The target is an HMA domain-containing protein from a Nitrospirota bacterium.

Target sequence: MAEIIIQIEGMECGHCAKEVSEALSGINGARKIRISLEKAFARIVFDESVTGADQMIGALDAIGFKAVLSDS

Starting antibody Fv, with heavy and light chains each numbered sequentially: VH: QVQLVQSGAEVKKPGASVKVSCKASGYTSRNSVISWVRQAPGQGIEWMGWILPYNGNTNYAQKVQGRVTMTTDRSTSTAYMDLRSLRSDDTAVYYCARDRFSSYGGEWGLVGMYVWGQGTTVTVSS VL: DVVMTQSPLSLPVTLGQPASISCRSSQSLLASDGNNLLNWFQQRPGQSPRRLIYKASYRISGVPDRFSGSGSGTDFTLKISRVEAEDVGFYYCMQNLQLPLTFGGGTKVEIK

Every structure and binding effect here is a computed prediction, not a measurement.

## Step 1: Heavy Ser102

Problem: Hypothetically, would mutating heavy Ser102 to Asn make this antibody worse at binding the target or better?

Solution: Worse, by prediction. In CDR-H3, the serine rests against target Gly64 and hydrogen-bonds to its backbone. The variant cannot be placed reliably on the target, so its contacts offer no explanation. The starting design remains the parent, the best so far and the basis for further mutations.

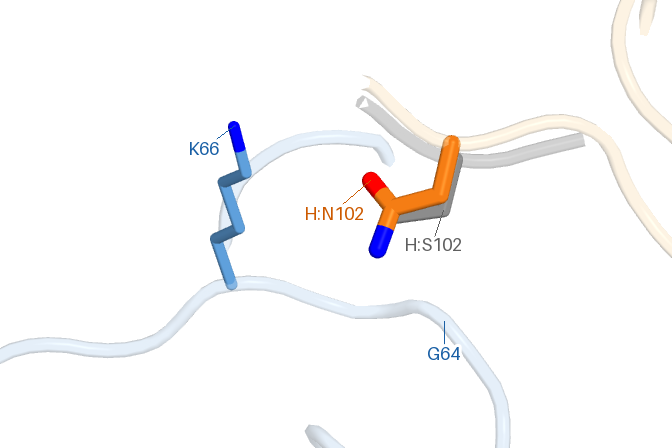
Heavy Ser102 to Asn, with the old side chain in gray, the new one in orange, and target Gly64 and Lys66 in blue. Dashes in these pictures mark polar contacts in a single prediction; the text goes by what most predictions agree on, which may be fewer bonds.

## Step 2: Heavy Arg100 and light Ser61

Problem: Would a variant with heavy Arg100 to Ser and light Ser61 to Ile hurt the antibody's grip?

Solution: Yes, binding is predicted to weaken greatly. Heavy Arg100 in CDR-H3 lies against target Ile63, Gly64 and Phe65, while light Ser61 in CDR-L2 only grazes target Gly26 and Ile27. Losing the long arginine plausibly costs packing, but the variant's position is uncertain and the mutations come together. Neither is kept.

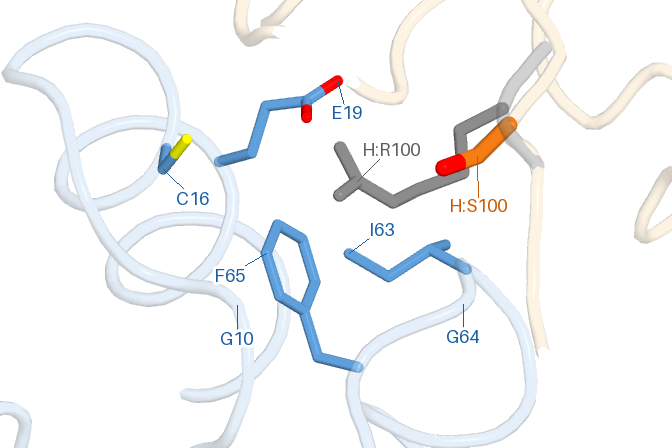
Heavy Arg100 to Ser, with target residues including Ile63, Gly64 and Phe65.

## Step 3: Heavy Ser102 and light Tyr54

Problem: True or false: heavy Ser102 to Arg with light Tyr54 to Met would outperform the parent in binding.

Solution: True, the pair is predicted to outperform it. Heavy Arg102 gives up the serine's hydrogen bond but still meets target Gly64 and reaches a salt bridge with target Asp61. It also presses against target Lys66, a like charge, and heavy Ser103 loses its backbone hydrogen bond to that lysine.

In the light framework, Met54 keeps the tyrosine's packing against target Asp61 and Ala62 without its hydrogen bonds to Asp61 and the backbone of target Gly58. Light Tyr58 now settles against that glycine. The new bridge and packing may outweigh the lost bonds, though neither mutation can be credited alone. This variant becomes the parent.

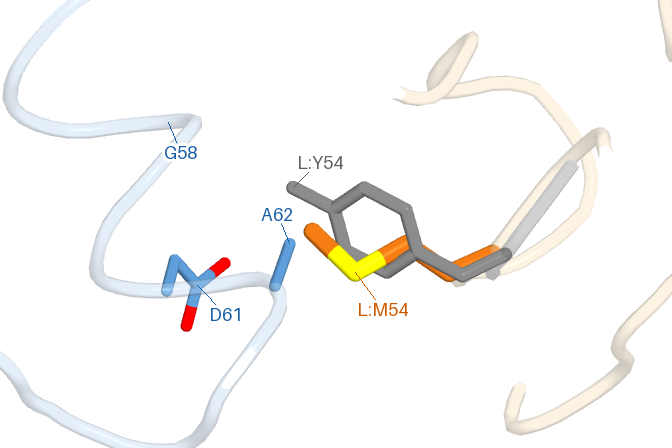
Light Tyr54 to Met, with target Gly58, Asp61 and Ala62.

## Step 4: Heavy Ser103

Problem: Briefly, what does heavy Ser103 to Gln do to binding?

Solution: It has essentially no predicted effect. This CDR-H3 serine only brushes target Lys66, and glutamine finds no lasting contact, so little seems to be lost or gained. The parent keeps serine.

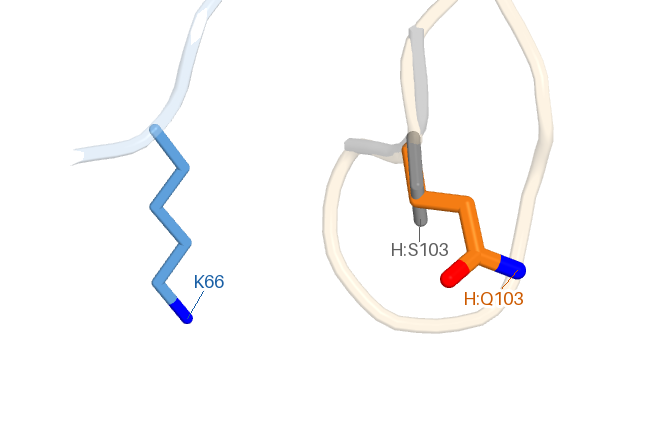
Heavy Ser103 to Gln, with target Lys66.

## Step 5: Light Ser61

Problem: Hypothetically, would light Ser61 to Tyr make binding worse or better?

Solution: Better, by prediction. Where serine skims target Gly26 and Ile27, tyrosine packs against target Ile27 and Gln55 and hydrogen-bonds to the backbone of target Asn28. Its large ring and polar tip probably span a gap that serine cannot. The gain comes even though heavy Arg98 loses its salt bridge with target Glu19, and the mutation is carried forward.

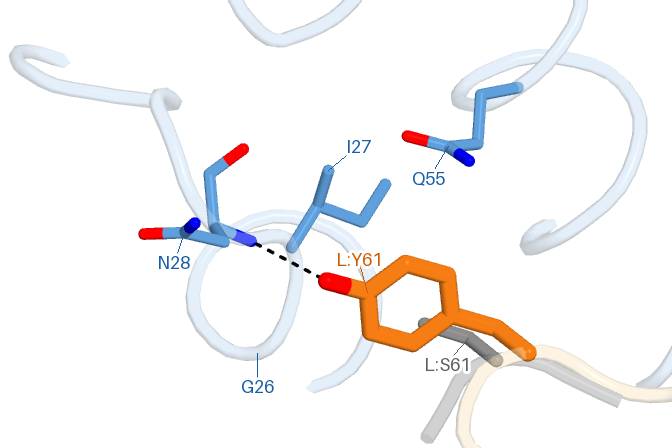
Light Ser61 to Tyr, with target Gly26, Ile27, Asn28 and Gln55.

## Step 6: Heavy Thr28 and light Lys55

Problem: Would heavy Thr28 to Ile together with light Lys55 to Asn hurt the grip on the target?

Solution: Yes, predicted binding falls sharply. In CDR-H1, heavy Thr28 sits against target Cys13, whereas isoleucine holds no stable contact. In CDR-L2, light Lys55 forms a salt bridge with target Asp61, which the shorter, neutral asparagine hardly reaches. Either loss could matter. Heavy Tyr27 gains packing against target His15 and heavy Arg98 recovers its bridge to target Glu19, apparently without compensating. The parent stands.

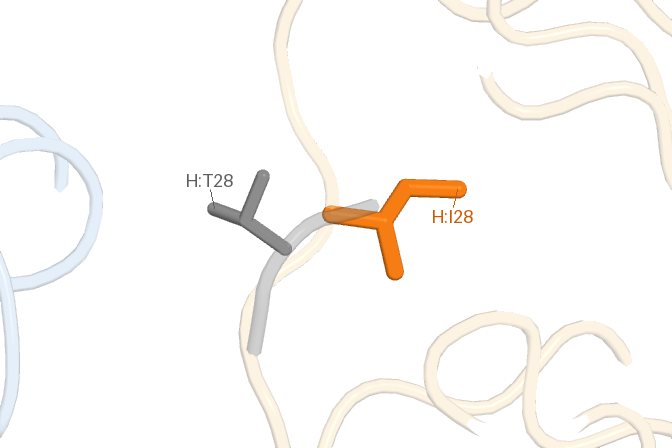
Heavy Thr28 to Ile, with the old binder laid onto the new pose and no target residue close enough to draw.

## Step 7: Heavy Gly26 and light Met54

Problem: True or false: heavy Gly26 to Asp plus light Met54 to Gln would bind better than the parent.

Solution: False, the variant is expected to underperform. The backbone of heavy Gly26 in CDR-H1 hydrogen-bonds to target His15, which aspartate only grazes. Light Gln54 stays against target Ala62 but trades methionine's packing against target Asp61 for a hydrogen bond. Heavy Thr28, heavy Arg30 and light Tyr58 lose their packing against target Cys13, Glu12 and Gly58, respectively. The fit seems to loosen in both chains, and either mutation could be responsible. Both are dropped.

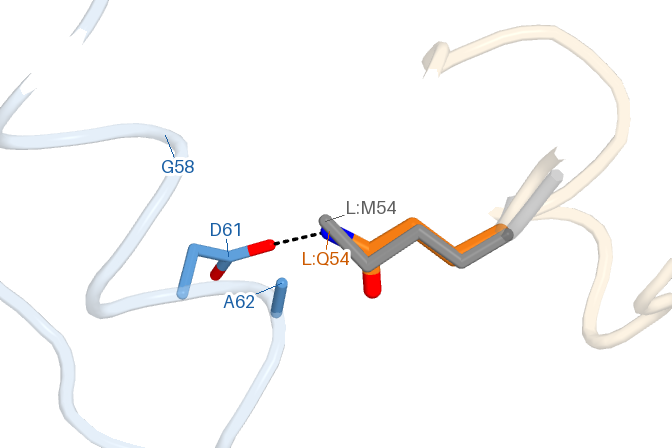
Light Met54 to Gln, with target Gly58, Asp61 and Ala62.

## Step 8: Light Tyr61

Problem: In short, how does light Tyr61 to Gly affect binding?

Solution: It impairs predicted binding. Lacking a side chain, glycine loses the packing against target Ile27 and Gln55 and the bond to the target Asn28 backbone. Heavy Arg30 also stops packing against target Glu12. This supports the idea that the position needs reach, and the parent keeps tyrosine.

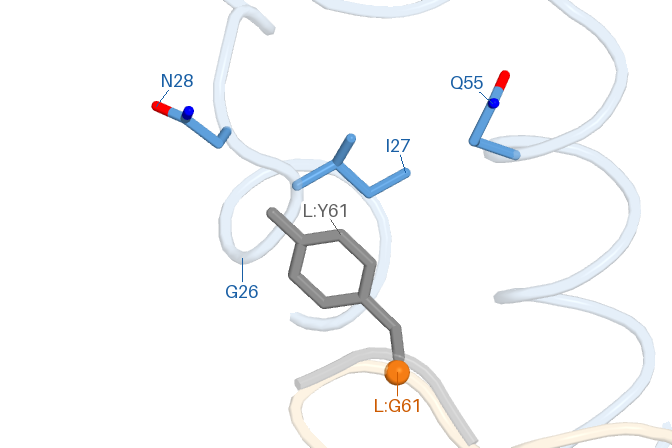
Light Tyr61 to Gly, with target Gly26, Ile27, Asn28 and Gln55.

## Step 9: Heavy Arg30

Problem: Suppose we mutate heavy Arg30 to Thr. Would binding be worse or better?

Solution: Neither, as the two are predicted to bind about equally. Both versions of this CDR-H1 residue pack against target Glu12 and hydrogen-bond to it through their backbone. Threonine replaces the arginine's salt bridge with a side-chain hydrogen bond, which suggests that positive charge is dispensable here. The parent retains arginine.

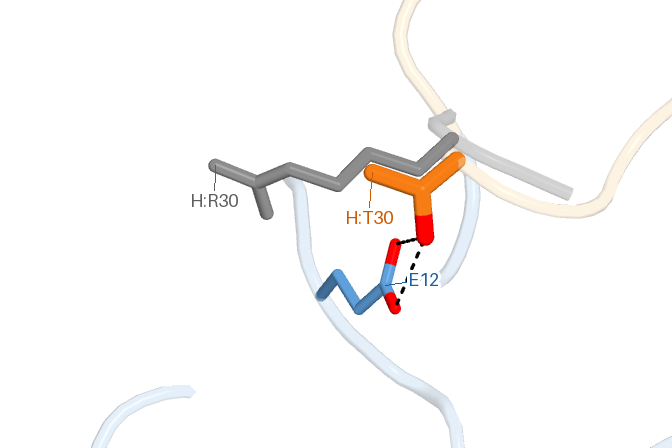
Heavy Arg30 to Thr, with target Glu12.

## Step 10: Heavy Phe101

Problem: Would heavy Phe101 to Arg loosen the antibody's hold?

Solution: No, it is predicted to improve it. Neither side chain at this CDR-H3 position touches the target consistently, so the contacts do not explain the gain. The arginine joins the parent.

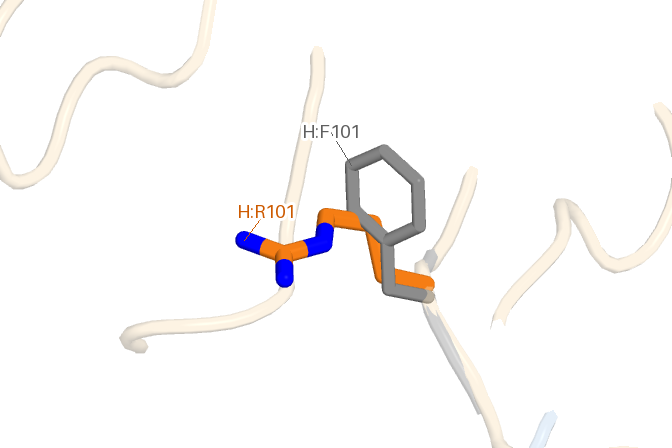
Heavy Phe101 to Arg, with no target residue near enough to draw.

## Step 11: Heavy Tyr114

Problem: True or false: the heavy Tyr114 to Arg variant would outperform the parent.

Solution: False, its predicted binding is far worse. This CDR-H3 tyrosine hydrogen-bonds to target Glu19 and packs against both it and target Ile63. Arginine might seem a natural partner for glutamate, but the variant yields no dependable bound structure. Perhaps charge cannot replace the ring's fit. The parent is unchanged.

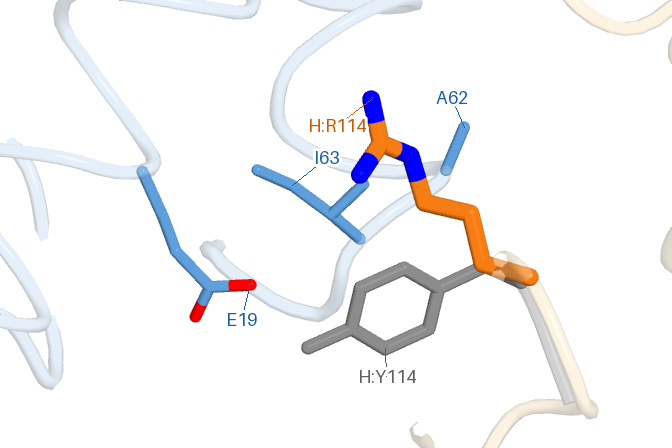
Heavy Tyr114 to Arg, with the variant laid onto the earlier design's pose beside target Glu19, Ala62 and Ile63.

## Step 12: Heavy Val111 and light Tyr61

Problem: Briefly, what do heavy Val111 to Trp and light Tyr61 to Phe together do to binding?

Solution: They impair it severely in the prediction. Heavy Val111 in CDR-H3 fits against target Ile63 and Gly64. Tryptophan keeps only the glycine contact and adds a hydrogen bond to the target Asp61 backbone, while heavy Arg102 loses its bridge to that aspartate. Light Phe61, lacking the hydroxyl, lies against target Gly26 and Ile27 and loses the contacts with target Asn28 and Gln55. Both the added bulk and the missing hydroxyl may contribute. Neither mutation is kept.

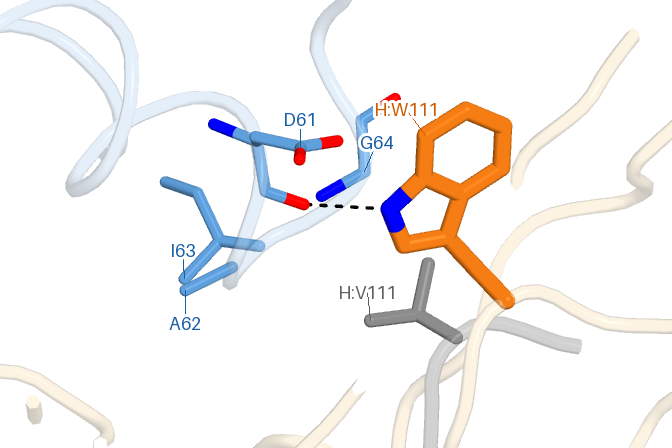
Heavy Val111 to Trp, with target Asp61, Ala62, Ile63 and Gly64.

## Step 13: Heavy Thr28 and Val111

Problem: Hypothetically, would heavy Thr28 to Tyr with heavy Val111 to Trp make binding worse or better?

Solution: Far worse, by prediction. Heavy Tyr28 meets target His15 instead of Cys13, and heavy Trp111 touches target Gly64 but misses Ile63. Heavy Ser29 and Arg30 lose hydrogen bonds to target Glu12, and heavy Arg102 again loses its bridge to target Asp61. A bridge from heavy Arg98 to target Glu19 and packing of heavy Tyr104 against target Lys66 seem too little in return. Tryptophan is the suspect shared with step 12, although neither step isolates it. The parent stays.

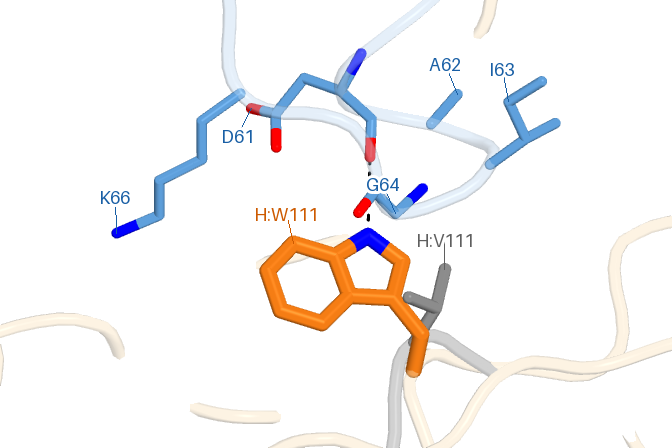
Heavy Val111 to Trp, with target Asp61 through Gly64 and Lys66.

## Step 14: Heavy Ser29

Problem: Would heavy Ser29 to Gln hurt the antibody's grip?

Solution: Yes, modelled binding is much weaker. This CDR-H1 serine hydrogen-bonds to target Glu12, whereas the longer glutamine lies against target Cys16. Heavy Thr28 loses its contact with target Cys13, and heavy Arg30 its backbone bond and packing with target Glu12. Although heavy Arg100 gains a bridge to target Glu19 and a bond to the target Ile63 backbone, the small serine appears important for seating CDR-H1. The parent keeps it.

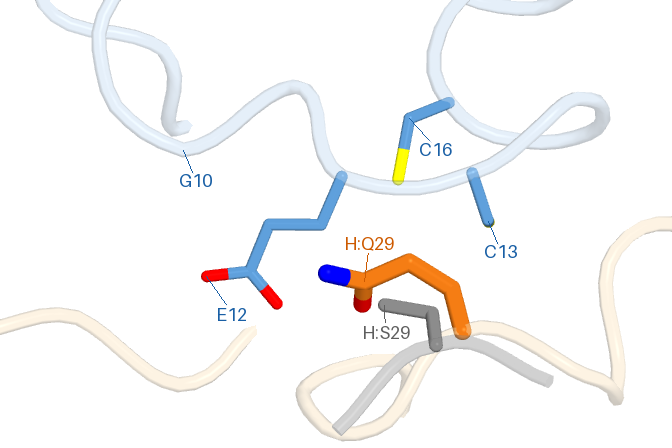
Heavy Ser29 to Gln, with target Gly10, Glu12, Cys13 and Cys16.

## Step 15: Heavy Tyr114

Problem: True or false: heavy Tyr114 to Ala would beat the parent at binding.

Solution: False, it is predicted to fall far short. Alanine only brushes target Ala62, giving up the bond to target Glu19 and the packing against it and target Ile63. Heavy Val111 also loses that isoleucine, and heavy Thr28 loses target Cys13. With both arginine and alanine faring poorly, the site seems to favor a ring with a hydrogen-bonding tip. Tyrosine stays.

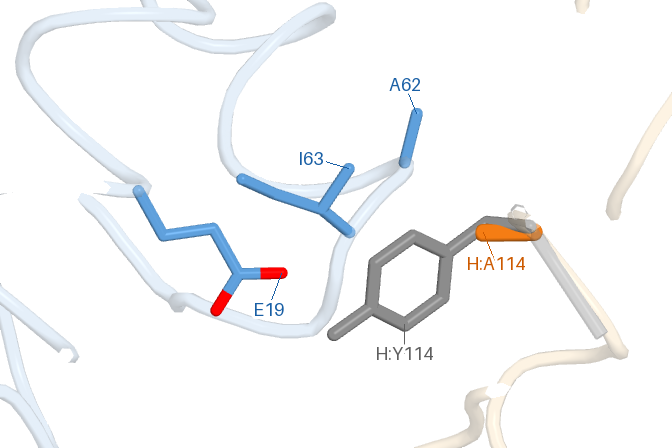
Heavy Tyr114 to Ala, with target Glu19, Ala62 and Ile63.

## Step 16: Heavy Arg100

Problem: In brief, what does heavy Arg100 to Thr mean for binding?

Solution: A large predicted loss. In the parent, arginine stretches along target Gly64 and Phe65 and hydrogen-bonds to the target Gly10 backbone. Threonine retains only the Gly64 contact and bonds to the target Ile63 backbone instead. Heavy Thr28 loses target Cys13, and heavy Ser29 and Arg30 lose their bonds to target Glu12, although the heavy Tyr27 backbone bonds to target His15 and heavy Arg98 bridges to target Glu19. Arginine's length probably matters, which also fits step 2. The mutation is dropped.

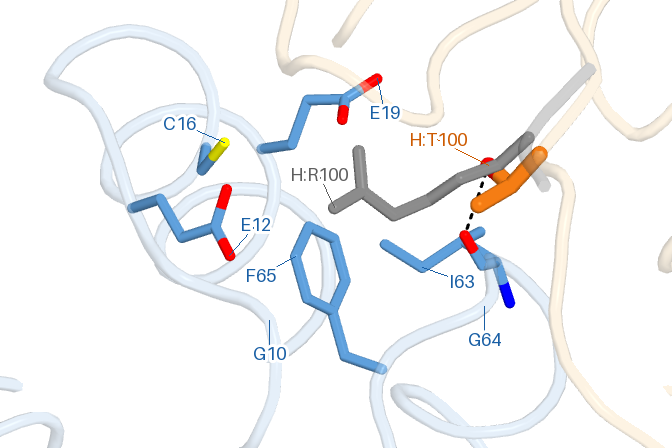
Heavy Arg100 to Thr, with target residues including Gly10, Ile63, Gly64 and Phe65.

## What the predictions favor

The best design is the parent from step 10, carrying heavy Phe101 to Arg, heavy Ser102 to Arg, light Tyr54 to Met and light Ser61 to Tyr. It is predicted to bind far better than the start, with a confidently modelled interface.

Final sequence: VH: QVQLVQSGAEVKKPGASVKVSCKASGYTSRNSVISWVRQAPGQGIEWMGWILPYNGNTNYAQKVQGRVTMTTDRSTSTAYMDLRSLRSDDTAVYYCARDRRRSYGGEWGLVGMYVWGQGTTVTVSS VL: DVVMTQSPLSLPVTLGQPASISCRSSQSLLASDGNNLLNWFQQRPGQSPRRLIMKASYRIYGVPDRFSGSGSGTDFTLKISRVEAEDVGFYYCMQNLQLPLTFGGGTKVEIK

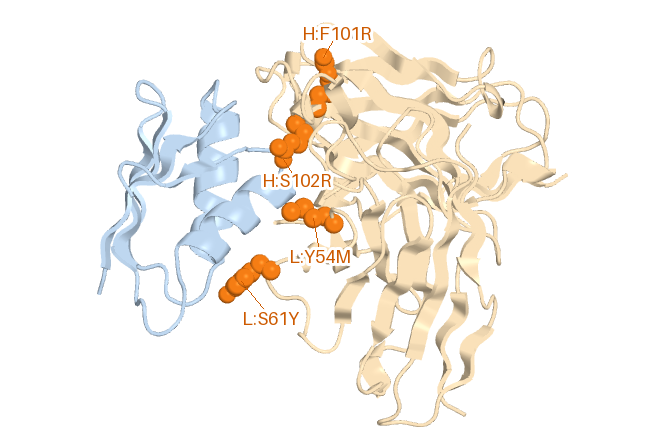
The whole final complex, with the target in pale blue, the binder in pale orange and side chains that differ from the start as orange spheres.

In heavy CDR-H3, the predictions favor a long Arg100 along target Gly64 and Phe65, an aromatic Tyr114 against target Glu19 and Ile63, and probably a compact Val111 against target Ile63 and Gly64. Heavy Arg101 is favored without an evident contact. Target Glu12 and Cys13 suit the small, polar heavy Ser29 and probably Thr28, while heavy position 30 accepts arginine or threonine.

Target Asp61 appears to want positive partners, heavy Arg102 and light Lys55, with light Met54 packed alongside, though this evidence comes from paired mutations. Light Arg51 bonds to the target Ala62 backbone and light Tyr58 covers target Gly58, but neither is tested. At light position 61, the predictions favor tyrosine, which reaches target Ile27, Asn28 and Gln55.

They argue against shortening heavy Arg100, replacing heavy Tyr114 with arginine or alanine, lengthening heavy Ser29, stripping light Tyr61 of its side chain and, less certainly, enlarging heavy Val111. New contacts tend not to pay when they come at the cost of the hold on target Glu12 and Cys13.